# A nanobody against an Hpt domain from Candidatus Accumulibacter

A methionine projects from a helix of the target, an Hpt domain protein from Candidatus Accumulibacter, and the starting nanobody gathers its CDR2 loop around this long, flexible, nonpolar side chain. Nothing here has been tested at the bench: structures and effects on binding alike are a model's predictions.

Target sequence: MDSIDSDADATPTFDPSIVQSLPMVADGSNPEFADRVLDMFTRNATTLLAAIDSAMQQGDAKALQRSAHTLKSSSATVGAMALSEKARDLEMRLRAGELPGTDWPQALRGAYDDFASALTRHRAAAEVAKAT

Starting nanobody: QVQLVESGGGLVQAGGTLKLSCAASGSTDDIALMAWYRQAPGKQRELVASIYEGVLTYYADSVKGRFTISKDNAENTLYLRMNSLKPEDTAVYYCKAIVLSPGGPTDYWGQGTQVTVSS

Predicted structure:
């Protein structure tokens, strides 16, 4: 049975307006700061996903909960909203005492890959706009 | 909810050094960006420096090379070290924290601390 709890405003994979709202980006004094933030997140996300894998393998629920919390927060601050939502779901389940399913690392990796693809497309579109 | 308390302002002679502090409390895990703003008499408040996720820094051209922003994550305290102070740096300095969420940014401000640089 297909889900009928559709959300017409489904959580975006990448919302660029989030980093565009940073003060130095929004006022035009340093628009490049948005890309610095996005590049930092990209570098840190693979380390954080590896930390989640490690915590899962070791059965370290506290480390897993901390890592899920960090991924939720850092994803939200760059506009990776779908990834942030999935990390929040994991964090909430852990706080409720649920054992994590073995598919969680791949689910988070998939959401990250979706974000990375959307960022690449966004950057490509922005470069075309500059050339015209 | 975030509360911000500034300290470290005062009177200093031109060429001097001062270090401002801003202690953050409350829901500090959600802070994406912290910043120092300043407002001189008769002027609009302006961004001086910011730090994103405790790591990435931005400085206004007028302070670049003279001011250093940093954050102590363990103490949730933002700093501004101001070297080579000039009379034009005289202002009330405000600490700001920004929480980013799908509903948009939420700004939190301190009450400000006075910095006066004399000739």
């Amino acid at each position: 049975m297909d889900s009928i709890d559709s959300d017409a405003d489904a959580t975006p994979t990448f919302d660029p307006s989030i980093v565009q709202s940073l003060p130095m980006v929004a006022d035009g004094s340093n628009p490049e700061f948005a890309d610095r933030v996005l590049d930092m997140f990209t570098r840190n996300a693979t380390t954080l996903l590896a930390a989640i894998d490690s915590a899962m393998q070791q059965g370290d629920a506290k480390a897993l909960q901390r890592s899920a919390h960090t991924l939720k927060s850092s994803s939200a601050t760059v506009g990776a909203m779908a990834l942030s939502e999935k990390a929040r779901d994991l964090e909430m389940r852990l706080r409720a005492g649920e054992l994590p399913g073995t598919d969680w690392p791949q689910a988070l990796r998939g959401a990250y890959d979706d974000f990375a693809s959307a960022l690449t497309r966004h950057r490509a579109a922005a470069e075309v706009a500059k050339a015209t | 909810q975030v509360q911000l308390v500034e300290s470290g302002g005062g009177l200093v002679q031109a060429g001097g050094t001062l270090k401002l502090s801003c202690a953050a409390s409350g829901s500090t895990d959600d802070i994406a960006l912290m910043a120092w703003y300043r407002q001189a008499p008769g002027k609009q408040r302006e961004l001086v420096a910011s730090i994103y996720e405790g790591v990435l820094t931005y400085y206004a051209d007028s302070v670049k090379g003279r001011f250093t922003i940093s954050k102590d994550n363990a103490e949730n305290t933002l700093y501004l070290r101001m070297n080579s102070l000039k009379p034009e740096d005289t202002a009330v300095y405000y600490c700001k924290a920004i929480v980013l969420s799908p509903g948009g940014p939420t700004d939190y401000w301190g009450q400000g601390t006075q910095v006066t640089v004399s000739s």

Numbering runs sequentially along each chain and follows no antibody scheme. The methionine is target Met40, which shares a helical face with Phe33, Arg36 and Val37. The site also takes in target Thr77 and a stretch from Ile18 through Leu22, Pro23 and Met24 to Asn30. Each mutant is made from the best design so far, the incumbent, and compared with it.

## CDR2 and the target's helical face

The first mutant combines L56P, Y58H and L100D, and is predicted to diminish binding sharply. In the incumbent, binder Leu56 lies across target Phe33, Arg36, Val37 and Met40. Binder Tyr58 rests against target Met24, Asn30 and Phe33 and hydrogen-bonds to Ser29, while binder Leu100 meets target Ile18 and Thr77. The mutant cannot be placed reliably, so its contacts are unknown. Proline constrains the backbone, histidine offers a smaller, more polar ring, and aspartate is costly to bury, so any of them could be responsible.

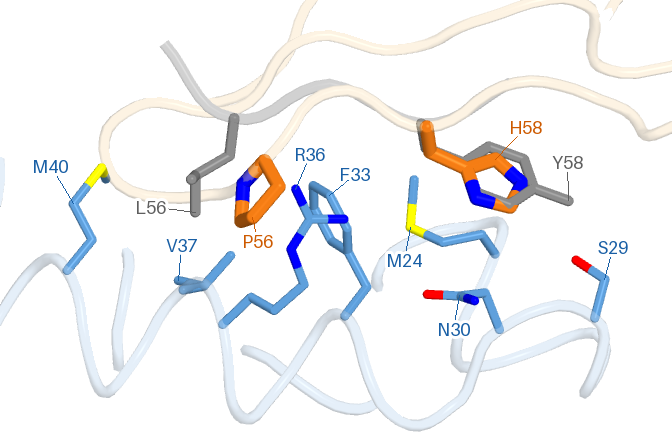
Y58H and L56P laid onto the incumbent's pose near target Met24, Phe33 and Met40, with old side chains in gray, new ones in orange and target residues in blue. Each close-up shows one of several predicted models, with close polar atoms joined by dashes; the description keeps to bonds found in a majority of the models.

Pairing S50W with Y52F also greatly diminishes predicted binding. Binder Ser50 only grazes target Met24. Binder Tyr52 sits among target Leu22, Phe33, Val37, Met40 and Thr77, and hydrogen-bonds to the side chain and backbone of Thr77. No dependable pose emerges. Tryptophan may be too large for the space around the serine, but this mutant cannot separate that from the loss of the tyrosine hydroxyl.

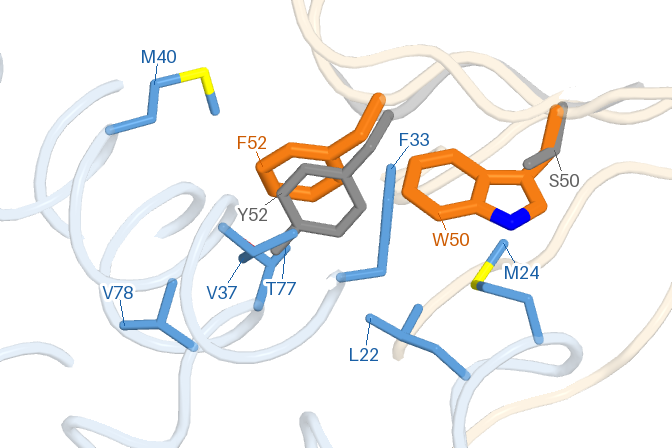
Y52F and S50W laid onto the incumbent's pose, with target Leu22, Met24, Phe33 and Thr77.

With E53F and T57E, binding is predicted to diminish steeply. Binder Glu53 leans on target Met40 and hydrogen-bonds to Thr77, and the backbone of binder Thr57 hydrogen-bonds to target Arg36. The mutant's placement is uncertain. Phenylalanine cannot replace the glutamate's polar interaction, and any attraction between the new glutamate and target Arg36 appears insufficient to compensate.

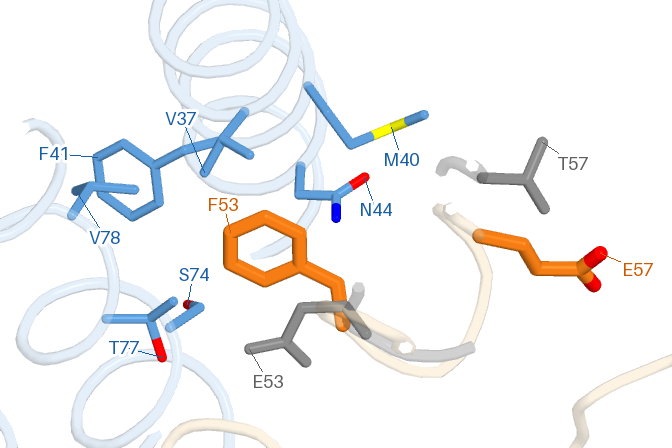
E53F and T57E, with target Val37, Met40, Phe41 and Thr77.

Next come Y52M and S101A, together predicted to diminish binding by a wide margin. Binder Ser101 makes only glancing contact with target Ile18, whereas Tyr52 occupies the middle of the site. Replacing its rigid ring with a flexible chain seems the likelier cause, although there is no trustworthy pose to check this against.

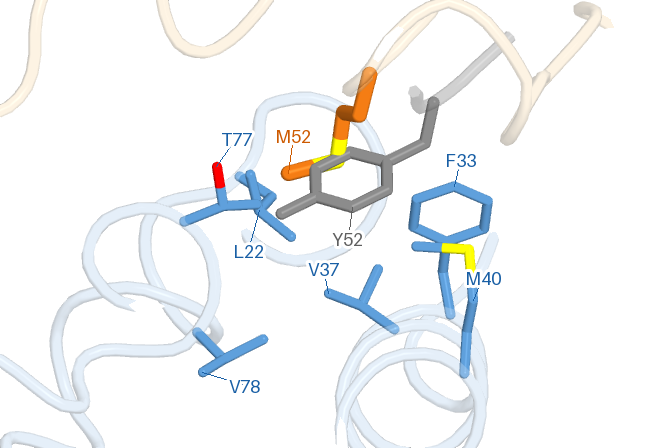
Y52M among target Leu22, Phe33, Val37, Met40 and Thr77.

A mutant carrying D29Q, L56I and T57V is predicted to diminish binding severely. Binder Asp29 merely brushes target His69 and Ser73, and Thr57 bonds to target Arg36 through its backbone, which valine could in principle do too. Isoleucine at binder position 56 stays hydrophobic but branches closer to the backbone, which may spoil the fit against the helix. With no settled pose, that remains an inference.

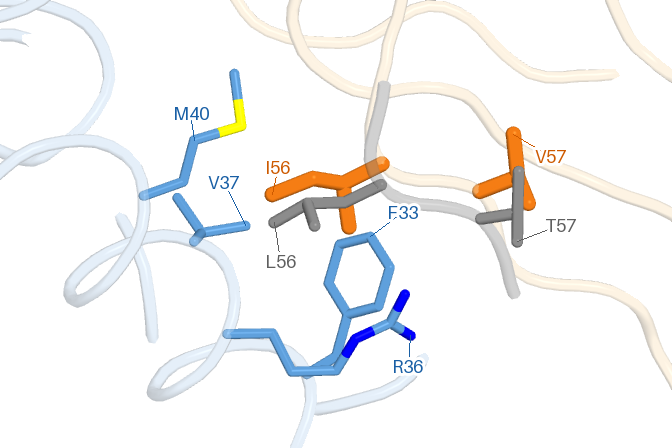
L56I and T57V beside target Phe33, Arg36, Val37 and Met40.

For L56A, T57M and L100W, the prediction is again much diminished binding. Alanine lacks the reach of binder Leu56 across the helix, methionine lengthens the residue whose backbone holds target Arg36, and tryptophan may crowd target Ile18 and Thr77. The modelled complex is too uncertain to distinguish these possibilities, and the starting design remains the incumbent.

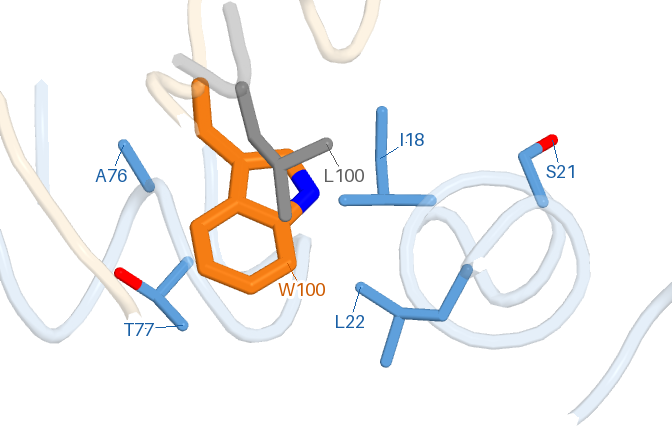
L100W near target Ile18, Ser21, Leu22, Ala76 and Thr77.

## Around target Phe33 and Met24

Y52F together with Y58L is predicted to boost binding. Binder Phe52 keeps a ring against target Phe33, Val37, Met40 and Thr77, while giving up the hydrogen bonds to Thr77 and the contact with Leu22. Binder Leu58 still covers target Met24, Asn30 and Phe33, without the bond to Ser29. Elsewhere, binder Leu33 reaches target Met24, and binder Glu53 leaves target Met40.

The tyrosine hydroxyls thus appear dispensable, perhaps because their hydrogen bonds do not repay the cost of shedding water on so nonpolar a surface. Neither change can take sole credit, but the result points to S50W as the likelier problem in the earlier Y52F mutant. Both changes pass into the new incumbent.

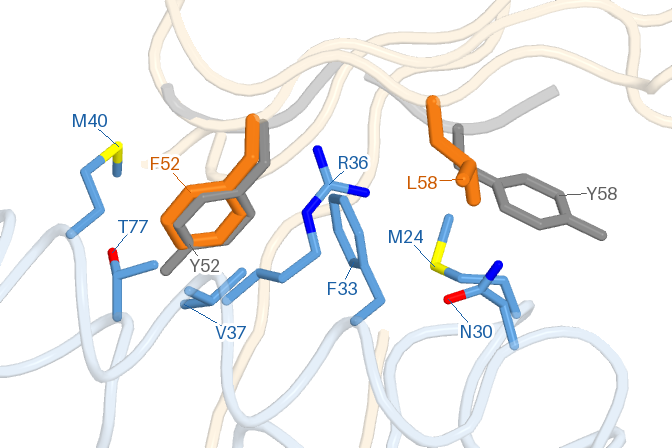
Y52F and Y58L against target Met24, Asn30, Phe33, Val37, Met40 and Thr77.

The reversion F52Y, joined by L56E and T57W, is predicted to diminish binding heavily. In the incumbent, binder Phe52 and Leu56 share target Phe33 and Val37, and binder Thr57 keeps its backbone bond to target Arg36. The mutant finds no reliable pose. Since the starting design accommodates Tyr52, suspicion falls on the charge at 56 or the bulk at 57.

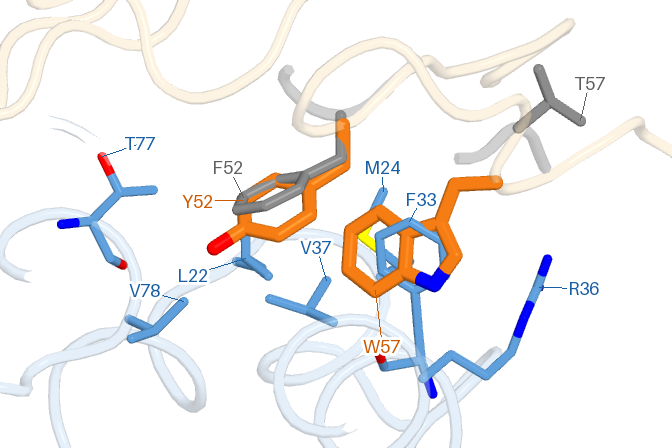
F52Y and T57W laid onto the incumbent's pose, with target Phe33, Arg36, Val37 and Thr77.

Combining L58W, I98R and L100V brings a predicted boost in binding. Binder Trp58 presents a broad ring to the same target Met24, Asn30 and Phe33 that leucine covers. In CDR3, Ile98's contact with target Pro23 gives way to Arg98, which lies along target Leu22 and hydrogen-bonds to the backbone of Ile18 and Ser21 and to the Ser21 side chain. Binder Val100 touches target Ile18, Ala76 and Thr77, where the incumbent's leucine touches Ile18 and Leu22.

Binder Leu47 also gains target Pro23 and binder Glu53 regains target Met40, while binder Leu33 loses target Met24. The larger ring and the new hydrogen bonds are both plausible contributors. All three changes are carried forward.

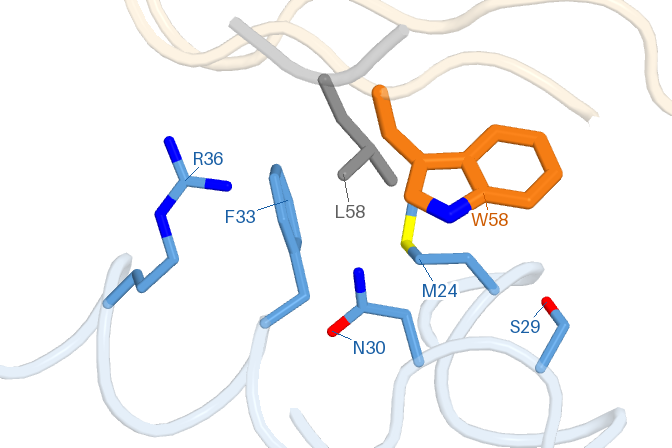
L58W beside target Met24, Ser29, Asn30, Phe33 and Arg36.

On its own, L56S is predicted to diminish binding drastically. Binder Leu56 spans target Phe33, Arg36, Val37 and Met40, but serine retains only Met40, and the pose shifts. Binder Glu53 loses target Met40 and Thr77, and binder Leu33 loses target Pro23. New contacts do not make up for this: binder Asp29 forms a backbone hydrogen bond to target Lys72 and a salt bridge with target Arg95, and binder Ala32 meets target Ala76. Because the change is isolated, it strongly suggests that the leucine's nonpolar bulk helps seat the nanobody.

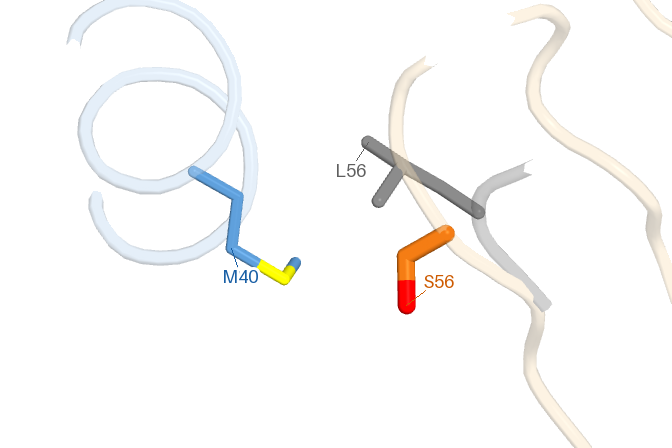
L56S beside target Met40, with the incumbent laid onto the mutant's pose.

## CDR1 near target Ser73 and Thr77

D30N leaves predicted binding essentially unchanged. Binder Asp30 hydrogen-bonds to target Ser73, whereas asparagine only skims it. That bond seems to be worth little, as is common where water can take a partner's place. The incumbent keeps Asp30.

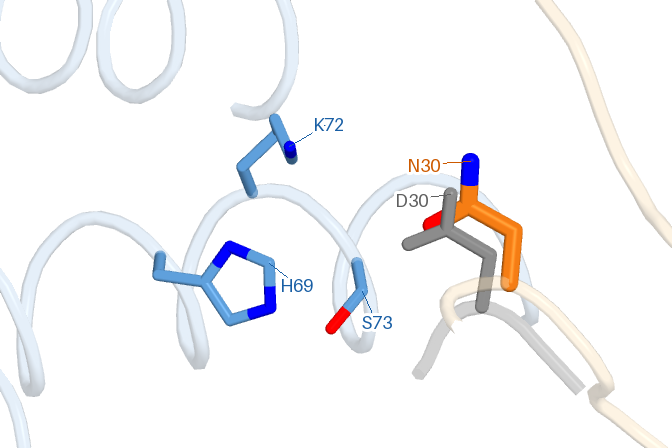
D30N with target His69, Lys72 and Ser73.

The single change A32Y is predicted to boost binding. Binder residue 32 rests on target Thr77 both before and after, while binder Val100 loses its contacts with target Ile18 and Thr77. The ring may bury more surface than a methyl group can, but the contacts alone do not explain the gain. Tyr32 joins the incumbent.

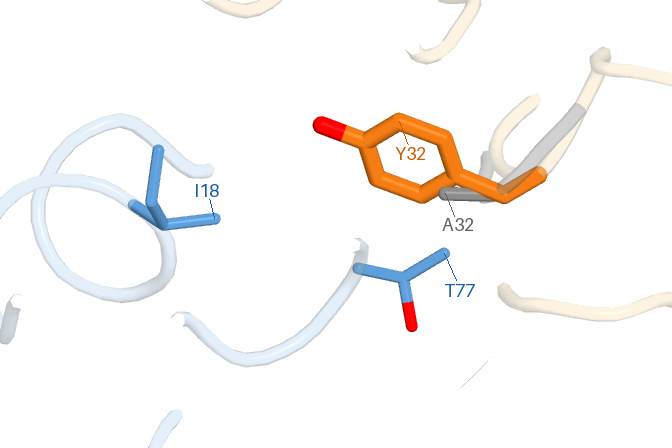
A32Y with target Ile18 and Thr77.

## The target's Ile18–Met24 stretch and the neighbouring helix

R98S and P105F together diminish predicted binding. In the incumbent, binder Arg98 hydrogen-bonds to the backbone and side chain of target Ser21, whereas the much shorter serine makes no lasting contact. Binder Phe105 meets target Ile18, as Pro105 does. Binder Val100 recovers target Thr77, and binder Leu33 loses target Leu22. Losing the arginine's bonds is the simplest explanation, though the change at 105 may contribute. Neither is kept.

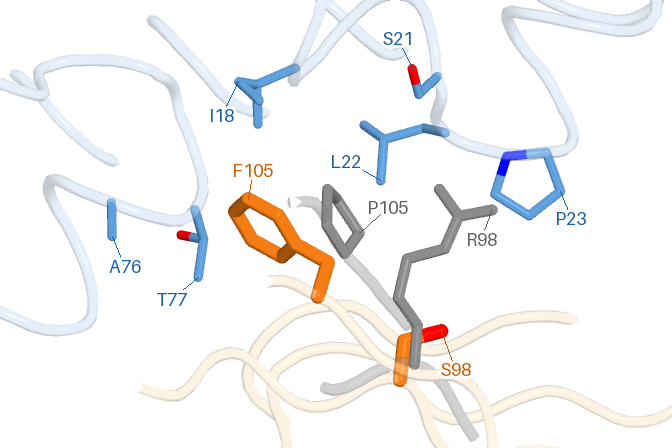
P105F and R98S near target Ile18, Ser21, Leu22 and Pro23.

With L33I and P105T, binding is likewise predicted to diminish. Binder Leu33 nestles against target Leu22 and Pro23, while isoleucine only brushes these and Met24. Binder Thr105 similarly loosens the contact that proline makes with target Ile18. Both changes appear to slacken the nonpolar fit along this stretch, and the incumbent stands.

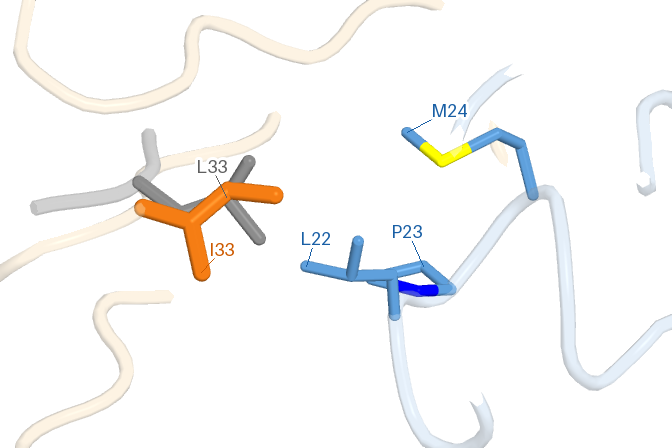
L33I beside target Leu22, Pro23 and Met24.

The mutant with L56Y and K96F is predicted to diminish binding greatly. Binder Tyr56 keeps target Phe33 and Met40 but loses Arg36 and Val37, while binder residue 96 hardly reaches target Pro23 in either form. Binder Trp58 exchanges target Phe33 for Ser29, and binder Leu33 and Glu53 lose target Leu22 and Met40, respectively. The tyrosine probably fits the helix poorly and disturbs its neighbours, although an effect of K96F cannot be excluded. Both changes are dropped.

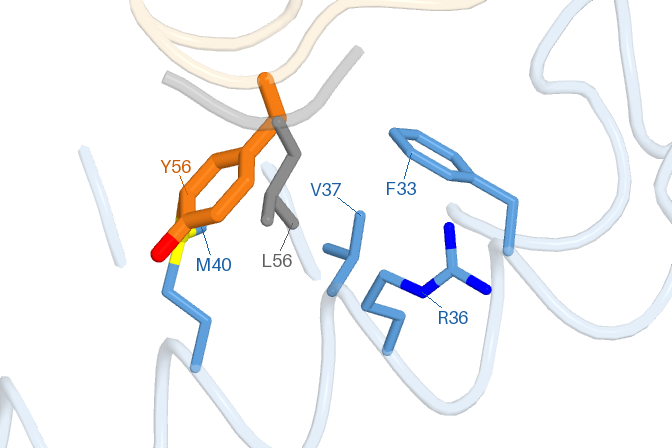
L56Y against target Phe33, Arg36, Val37 and Met40.

## The whole interface

The best design overall carries A32Y, Y52F, Y58W, I98R and L100V. Together these are predicted to boost binding greatly over the start, and the interface is modelled with confidence.

Final nanobody: QVQLVESGGGLVQAGGTLKLSCAASGSTDDIYLMAWYRQAPGKQRELVASIFEGVLTWYADSVKGRFTISKDNAENTLYLRMNSLKPEDTAVYYCKARVVSPGGPTDYWGQGTQVTVSS

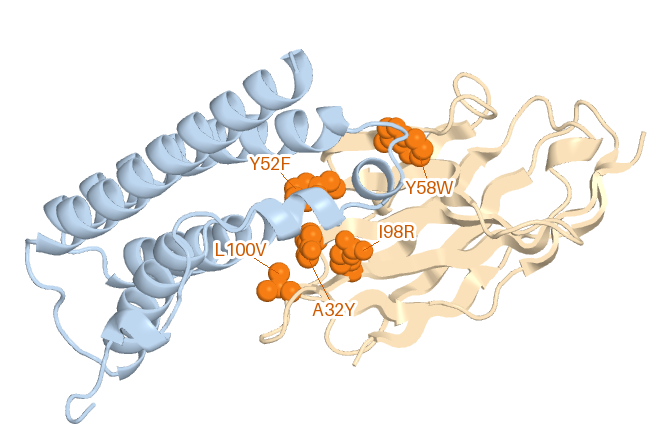
The whole final complex, with the target in pale blue, the binder in pale orange and the side chains that differ from the start as orange spheres.

The predictions favor a closely fitted, nonpolar CDR2 over target Phe33, Val37 and Met40. Leucine at binder position 56 has the strongest support: serine alone is very costly, and every mutant with another replacement there also fares far worse, albeit alongside other changes. Beside it, the favored design places Phe52 in the middle of the site and Trp58 over target Met24, Asn30 and Phe33. It retains binder Glu53 and Val55 against target Met40, and the backbone bond from binder Thr57 to target Arg36.

Around that core, the predictions favor tyrosine at binder position 32, against target Thr77. With less certainty, because these changes come in groups, they favor a long hydrogen-bond donor, arginine, at 98 to reach target Ser21, and snug nonpolar side chains at binder Leu33, Val100 and Pro105. They argue against small, polar, charged or differently shaped residues at 56, and more tentatively against removing the ring at 52, adding bulk at 50 or shortening residue 98. The hydrogen bonds made by binder Asp30 and by the original tyrosines at 52 and 58 appear expendable, so the modelled core seems to reward nonpolar fit above polar contacts.